Engineer: The target is a DUF4192 family protein from Nocardioides. Its site offers a beta strand flanked by helices and loops.

Target sequence: MTLSVRSPDELIAVIPHLLGFKPEESLVFLPMSSELPAARVNLPTTPYDREVVWSSIRDAYSRHAQPGSSLAIVCLTADRETATDVGHEFGARFDSIGIDTRVMLWADGTRWADLDTDDMGLQTEDARERIAAATVLTGRAQPTTSRDSLAESLVGDREPVAALLSETREAARQNTPQAEGRWAVARMRRFHGVSRAGSDGGSHSTEG

Starting minibinder: MRRARVLDDDDVELSADEIARAERETYRDGGYRVTETRYRLADGWSLVIKRITNDDDDDDPPIYIIILYPDDR

Backbone model:
């Protein structure tokens, strides 16, 4: 089952519904293609712990990877500097096994930032509420802007969901243009959680 | 429904049936002890929790990894 997300804020809001708990001080890998598993680890702050984590998950990811496989990396922590280091290290490690990092995010419970573009914004209640409502319909679902989400809209790229959520002015005061960097670069499709896909472990049908 | 504690600081909500059907394996890997617990969730997904401890350093805190697979049904 897949769930269409329209912003980094919404992508982060998916995490507790996917995992079944709200992670803190965690590194999260969210599949952006249906063949990959999702994962969460307690944030590995040392190079030694990062190697242990990678050695423990690499085979799960390489076994499922296919051409075009992609994921998001989300670092949930108050420490943006560590998030930057960890996110880039794991992005490079996934790249080495043919998995593309579509977006790399930091979030501290209040704010998010795209670690490659420096776009920033707020973690909003509106995003949490929309995602919570959508998961009532879909159940546990991987986030996507994939073909399974195309039924919602074909016209848009990433129309500014942040403007619809009315959070732009506070984000601007925090010295961050929310949608300009990654949103413009990534060109996300506008889909609202209308699609329910089945399991996606290793070429499974995505229909429920 | 009873919540099971599956991590030191985090809880995953699991039903009693999911907990009762869990499969656990403990093994060593390069100086680490790894406990894997596999759950088949009611929605068809599979959940794997790994607890990795360093047998050579009691001060090294455990690493917890959760992996979620969509069920291939």
């Amino acid at each position: 089952m897949t769930l269409s997300v329209r912003s980094p804020d919404e992508l982060i809001a998916v995490i507790p519904h996917l995992l079944g708990f709200k992670p803190e001080e965690s590194l999260v890998f969210l599949p952006m293609s249906s063949e990959l598993p999702a994962a969460r680890v307690n944030l590995p702050t040392t190079p030694y712990d990062r190697e242990v984590v990678w050695s423990s998950i690499r085979d799960a990811y390489s076994r499922h990877a296919q051409p075009g496989s992609s994921l998001a990396i989300v670092c949930l922590t108050a420490d943006r500097e560590t998030a930057t280091d960890v996110g880039h290290e794991f992005g490079a490690r996934f790249d080495s096994i043919g998995i593309d990092t579509r977006v790399m995010l930091w979030a501290d419970g209040t704010r998010w930032a795209d670690l490659d573009t420096d776009d920033m914004g707020l973690q909003t209640e509106d995003a949490r509420e929309r995602i919570a409502a959508a998961t009532v319909l879909t159940g546990r679902a991987q986030p996507t802007t994939s073909r399974d989400s195309l039924a919602e809209s074909l016209v848009g790229d990433r129309e500014p969901v942040a403007a619809l959520l009315s959070e732009t002015r506070e984000a601007a005061r925090q010295n961050t243009p929310q949608a300009e960097g990654r949103w413009a670069v990534a060109r996300m499709r506008r889909f609202h959680g209308v699609s329910r896909a089945g399991s996606d472990g290793g070429s499974h049908s995505t229909e429920g | 429904m009873r919540r099971a504690r599956v991590l030191d600081d985090d809880d995953v909500e699991l039903s009693a049936d999911e907990i009762a059907r869990a499969e656990r394996e403990t093994y060593r890997d390069g100086g680490y002890r790894v406990t894997e617990t596999r759950y088949r969730l009611a929605d068809g997904w599979s959940l794997v929790i790994k607890r990795i401890t360093n047998d050579d350093d009691d001060d090294d805190p455990p690493i917890y990894i959760i992996i979620l697979y969509p069920d291939d049904r």

How do they meet?

Analyst: The structures and binding outcomes are all computed predictions, not measurements. The binder's sixth strand pairs with target Ala38, Arg40 and Asn42 through backbone hydrogen bonds, while binder Leu7, Asp10, Val12 and Ile66 gather around target Phe21.

Engineer: In that strand, binder Ile65 rests against target Val41 and Ile57. What does alanine in place of Ile65 do?

Analyst: Predicted binding is greatly reduced. Alanine only grazes those residues and the binder shifts, suggesting that this hydrophobic patch needs a larger side chain.

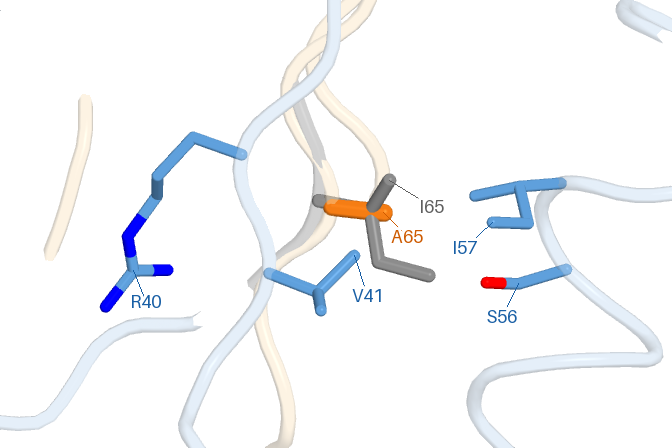
Alanine (orange) in place of binder Ile65 (gray), with target Arg40, Val41, Ser56 and Ile57 (blue). In every panel, a dashed line is a polar contact in that particular model; the text counts only contacts that most of the models share.

Engineer: What about glutamine in place of Asp10, tryptophan in place of Tyr64, isoleucine in place of Leu68 and glutamate in place of Asp71? The first three originals meet target Phe21, Asn42, and Leu18 with Leu19, respectively; loop residue Asp71 has no steady partner.

Analyst: Predicted binding is improved, making this the best design so far. Gln10 keeps target Phe21, Trp64 adds a hydrogen bond to target Arg40, Ile68 meets target Leu18 and Phe191, and Glu71 brushes target Arg187. Binder Trp45 and Leu47 now reach target Arg187 and Phe191, respectively. That packing may help, but no substitution can be credited alone.

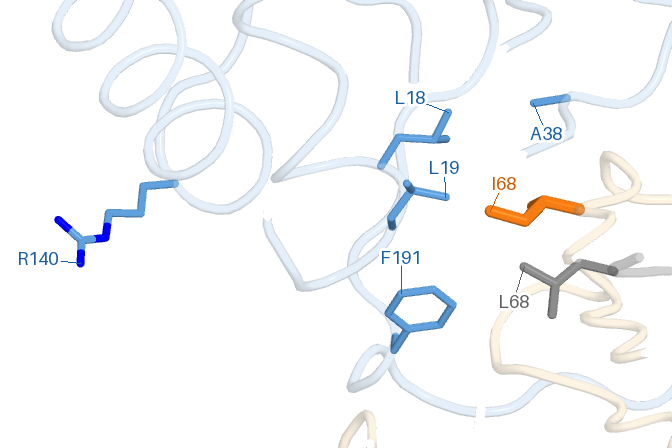
Isoleucine in place of binder Leu68, with target Leu18, Leu19, Ala38 and Phe191.

Engineer: With those four carried forward, binder loop residue Asp43 forms a salt bridge with target Arg189. How does glutamate in place of Asp43 fare?

Analyst: Predicted binding is essentially unchanged, so aspartate stays. The longer side chain loses the bridge, which therefore seems dispensable.

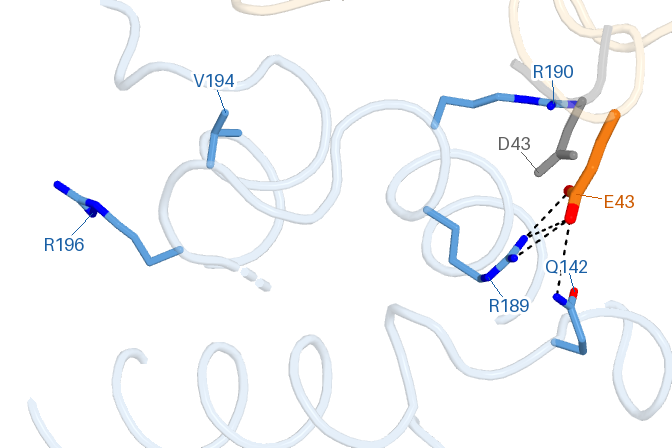
Glutamate in place of binder Asp43, with target Arg189, Arg190 and Arg196.

Engineer: And lysine in place of the binder's own Arg40, a fourth-strand residue without steady target contact?

Analyst: The calculation has no real preference, and arginine remains. Lysine keeps the charge and likewise finds no partner.

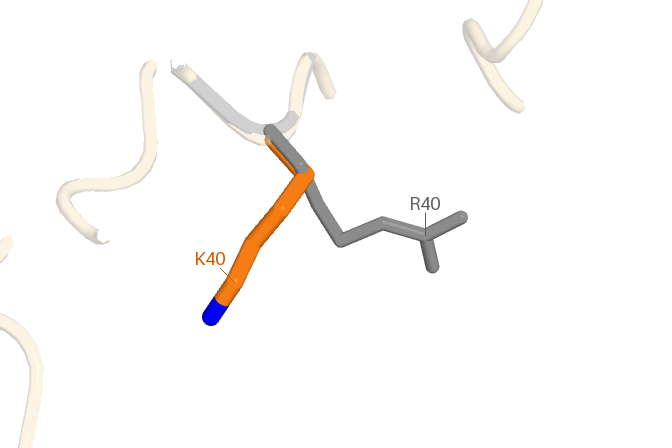
Lysine in place of binder Arg40, with no target residue close enough to draw.

Engineer: Consider tyrosine in place of Met1, serine in place of Asp43, glutamine in place of Trp45 and valine in place of Ile66. Met1 is free, Asp43 bridges to target Arg189, Trp45 covers target Arg187 through Arg189, and Ile66 contacts target Phe21 and Arg40.

Analyst: Predicted binding is about the same, and the variant is set aside. Tyr1 stays free and Ser43 hydrogen-bonds to target Arg189, while Gln45 and Val66 retain packing only with target Met188 and Phe21, respectively. New contacts elsewhere, with target Tyr48 and His64, may offset the losses.

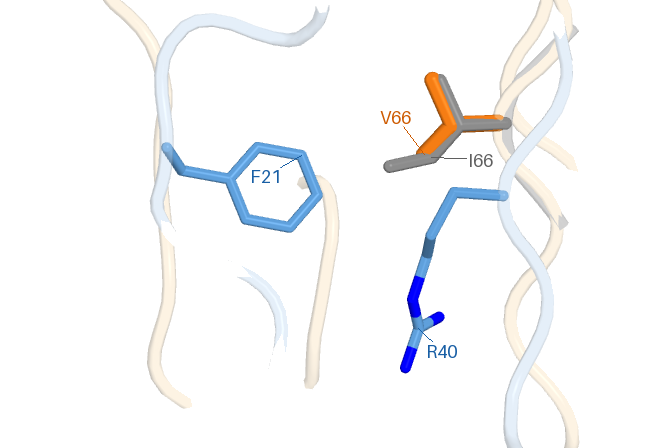
Valine in place of binder Ile66, with target Phe21 and Arg40.

Engineer: What of alanine in place of both Val12 and Glu13, leucine in place of Ile66 and tryptophan in place of Tyr69? Val12 and Ile66 share target Phe21, Glu13 skims target Phe191 and His192, and Tyr69 lies against target Pro37, Ala60 and His64.

Analyst: This variant is expected to be a weaker binder. It sits differently, with Ala13 bonding to the backbone of target Gly20. Ala12 hardly reaches target Phe21, Leu66 loses packing against target Arg40, and Trp69 keeps only target Pro37. Thinner packing is a plausible cause.

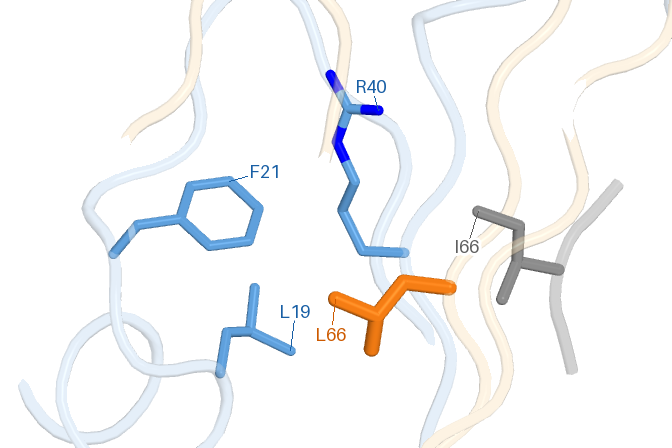
Leucine in place of binder Ile66, with target Leu19, Phe21 and Arg40.

Engineer: Suppose we have tryptophan in place of both Val12 and Ile68, leucine in place of Glu13 and glutamine in place of Asp43. Between them, the originals touch target Leu18, Phe21, Ala38, Arg189 and Phe191.

Analyst: The calculation strongly disfavors it. The binding arrangement changes, leaving Trp12, Leu13 and Gln43 without steady partners, while Trp68 meets target Leu19 and keeps its backbone bond. The two indole rings may be too bulky here.

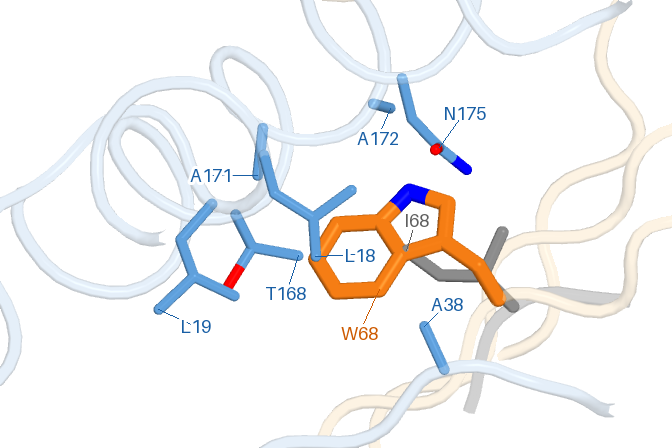
Tryptophan in place of binder Ile68, with target Leu18, Leu19 and Ala38.

Engineer: Binder Leu41, in the fourth strand, lightly touches target Phe191. What happens with tyrosine in place of Leu41?

Analyst: Predicted binding falls sharply. Tyrosine makes no lasting contact, and binder Trp45 and Leu47 lose target Arg187 and Phe191. The larger, more polar ring probably disrupts that cluster.

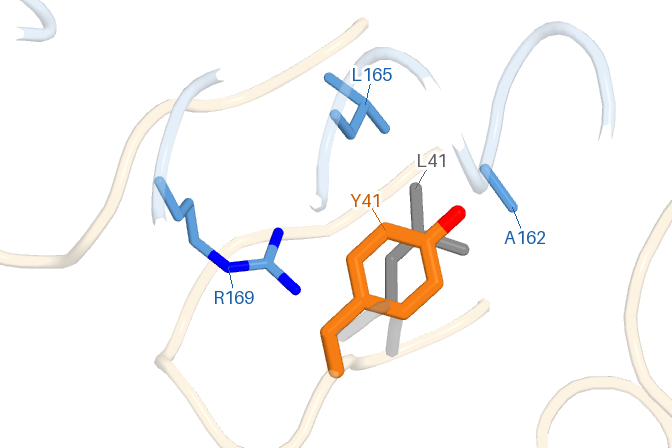
Tyrosine in place of binder Leu41, with target Ala162, Leu165 and Arg169.

Engineer: And histidine in place of Leu14, which grazes the same target Phe191 from the second strand?

Analyst: A much weaker binder is expected. Histidine has no stable partner and the binder docks differently. Leucine's slight contact hardly explains so large an effect; it may also support the binder's fold.

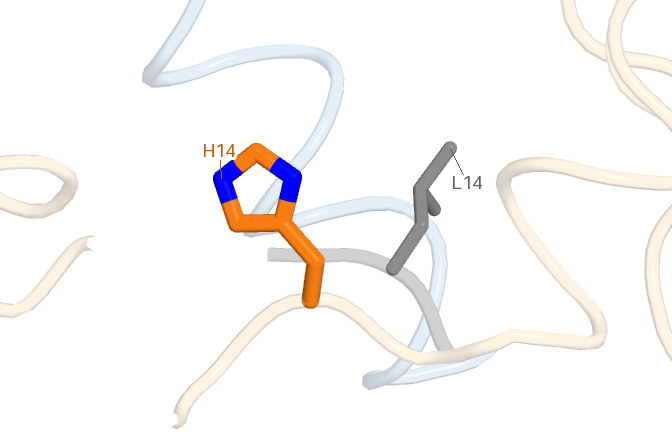
Histidine in place of binder Leu14, with no target residue close enough to draw.

Engineer: Binder Asp29, in the third strand, has no steady target contact. What about isoleucine in place of Asp29?

Analyst: The calculation favors it, and it becomes the best design so far. Isoleucine settles against target Ser55 and Ser56, plausibly covering a helix surface where burying a charge would be costly. The binder also shifts, bringing its Arg3 and Gln10 to target Val194, so some benefit may be indirect.

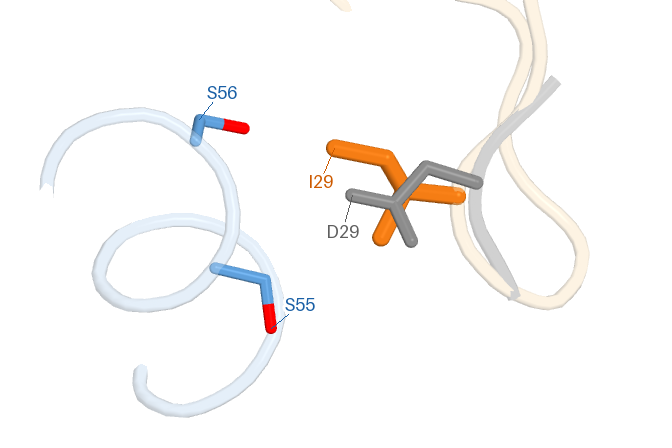
Isoleucine in place of binder Asp29, with target Ser55 and Ser56.

Engineer: Keeping Ile29, take glutamate in place of Asp8, phenylalanine in place of Val12, and valine in place of both Leu41 and Ile68. Asp8 brushes target Arg196, and the other three now all contact target Phe191.

Analyst: Predicted binding is greatly reduced. Glu8 and Val41 lack partners, Phe12 turns to target Phe21, and Val68 meets target Trp183. Dismantling the packing around target Phe191 is the likely cost.

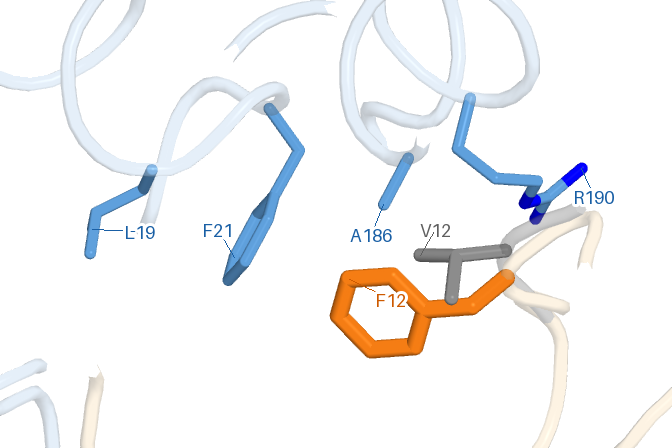
Phenylalanine in place of binder Val12, with target Leu19, Phe21, Ala186 and Arg190.

Engineer: Binder loop residue Asp9 shares a backbone hydrogen bond with target Arg196. How about threonine in place of Asp9?

Analyst: It is heavily disfavored by the calculation. The bond disappears and the binder sits differently. Branched threonine may not suit the loop shape that presents this backbone, and losing negative charge near an arginine could also matter.

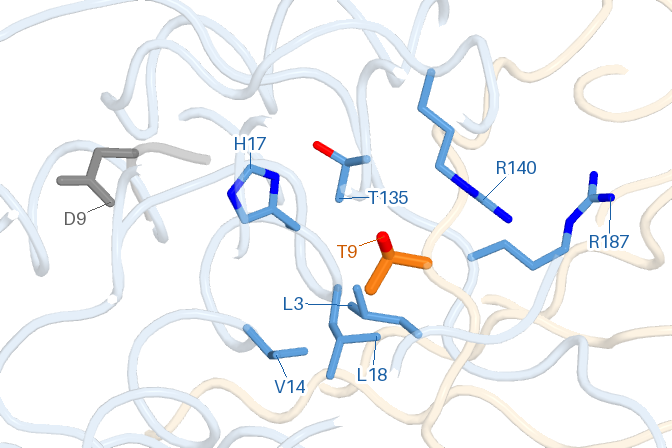
Threonine in place of binder Asp9, with target Val14, His17, Leu18 and Arg187.

Engineer: And serine in place of Gln10, which leans on target Phe21 and hydrogen-bonds to the backbone of target Val194?

Analyst: That variant is expected to bind far more weakly. In a changed arrangement, serine merely brushes target Arg196. It is probably too short to serve both former partners.

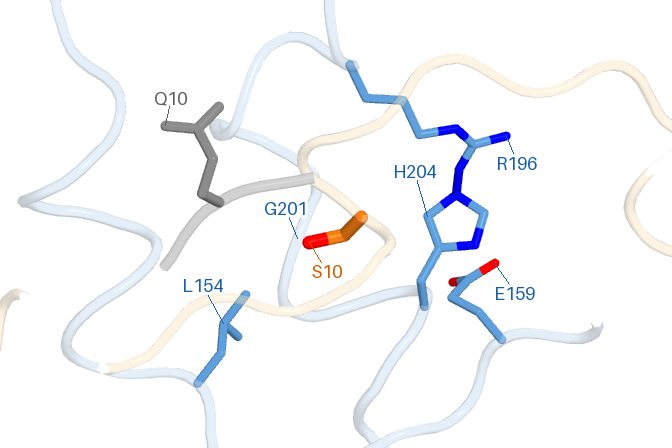
Serine in place of binder Gln10, with target Arg196, Gly201 and His204.

Engineer: What about leucine in place of Arg3, tryptophan in place of Arg5, phenylalanine in place of Leu41 and glutamine in place of Asp43? The first-strand arginines touch target Val194 and Arg196, Leu41 meets target Arg189 and Phe191, and Asp43 has its salt bridge.

Analyst: Predicted binding drops steeply. The binder relocates, with its Leu3 against target Leu11, Val14 and Leu30, and its Trp5 around target Pro31 and Pro37. Phe41 and Gln43 have no partners. The new hydrophobic groups may encourage a competing, poorer fit.

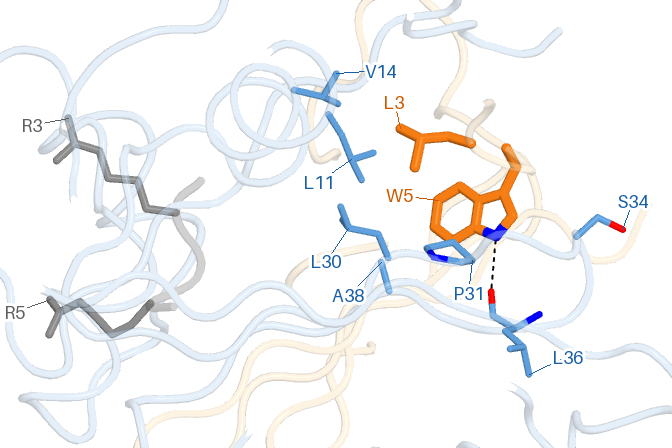
Leucine in place of binder Arg3 and tryptophan in place of binder Arg5, with target Leu11, Val14, Leu30 and Pro31.

Engineer: What does valine in place of Ile66 do alone? The isoleucine still lies against target Phe21 and Arg40.

Analyst: Predicted binding is reduced. Valine keeps target Phe21 and the backbone bond but loses packing against target Arg40, and binder Arg3 and Gln10 lose their links to target Val194. The earlier variant containing Val66 comes out level, so the cost of a shorter side chain seems to depend on context.

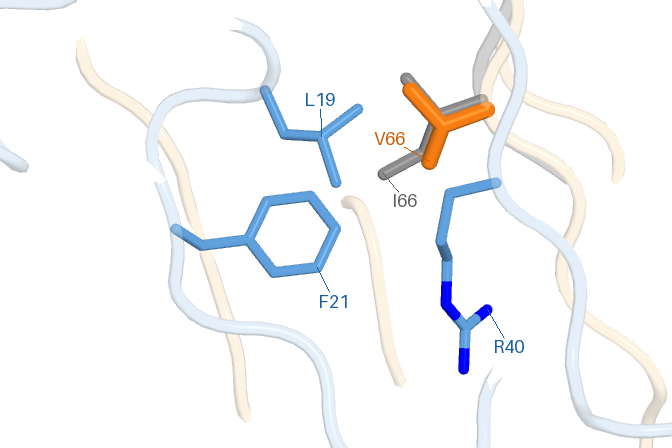
Valine in place of binder Ile66, with target Leu19, Phe21 and Arg40.

Engineer: Consider phenylalanine in place of Leu47, leucine in place of both Ile52 and Ile68, and aspartate in place of Glu71. Leu47 and Ile68 contact target Phe191, Ile52 meets target Val52, and Glu71 forms a salt bridge with target Arg187.

Analyst: A weaker binder is expected. Phe47 and Leu68 both lose target Phe191, Leu52 only skims target Val52, and Asp71 makes no bridge. Any of these losses could contribute.

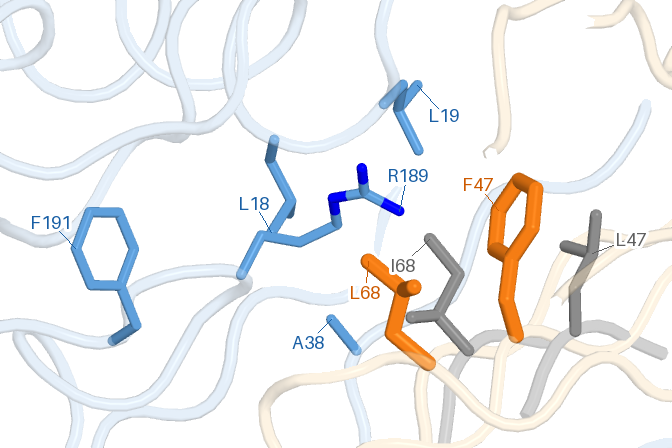
Leucine in place of binder Ile68 and phenylalanine in place of binder Leu47, with target Leu18, Leu19 and Phe191.

Engineer: Which design is best overall?

Analyst: The one carrying Gln10, Ile29, Trp64, Ile68 and Glu71. Its predicted binding is improved over the start, and its interface is modelled with confidence.

Final sequence: MRRARVLDDQDVELSADEIARAERETYRIGGYRVTETRYRLADGWSLVIKRITNDDDDDDPPIWIIIIYPEDR

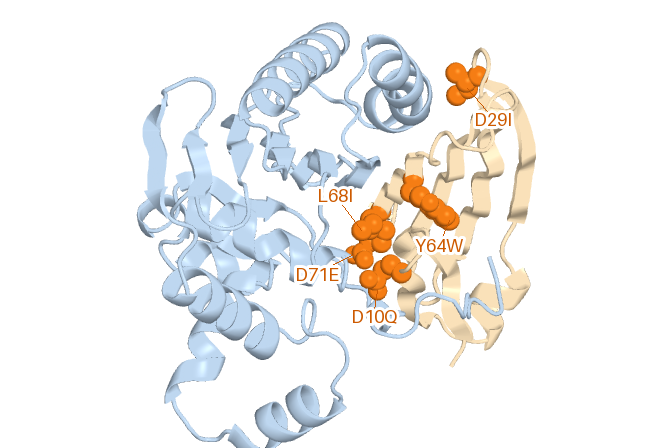
The final complex, with the target pale blue, the binder pale orange and side chains that differ from the start as orange spheres.

Engineer: So what does this target want from a binder?

Analyst: The predictions favor a binder strand paired with target Ala38 through Asn42, carrying isoleucines at positions 65, 66 and 68. They favor aliphatic side chains at binder positions 12, 14, 41, 47 and 68 around target Phe191, though only 14 and 41 are tested singly. Binder Ile29 suits the target helix at Ser55 and Ser56, while binder Asp9 and the long, polar Gln10 hydrogen-bond to the target loop at Arg196 and Val194.

The calculation argues against shortening binder Gln10, Ile65 or, by itself, Ile66, against threonine at position 9, and against crowding rings into the aliphatic cluster. The salt bridge from binder Asp43 appears optional.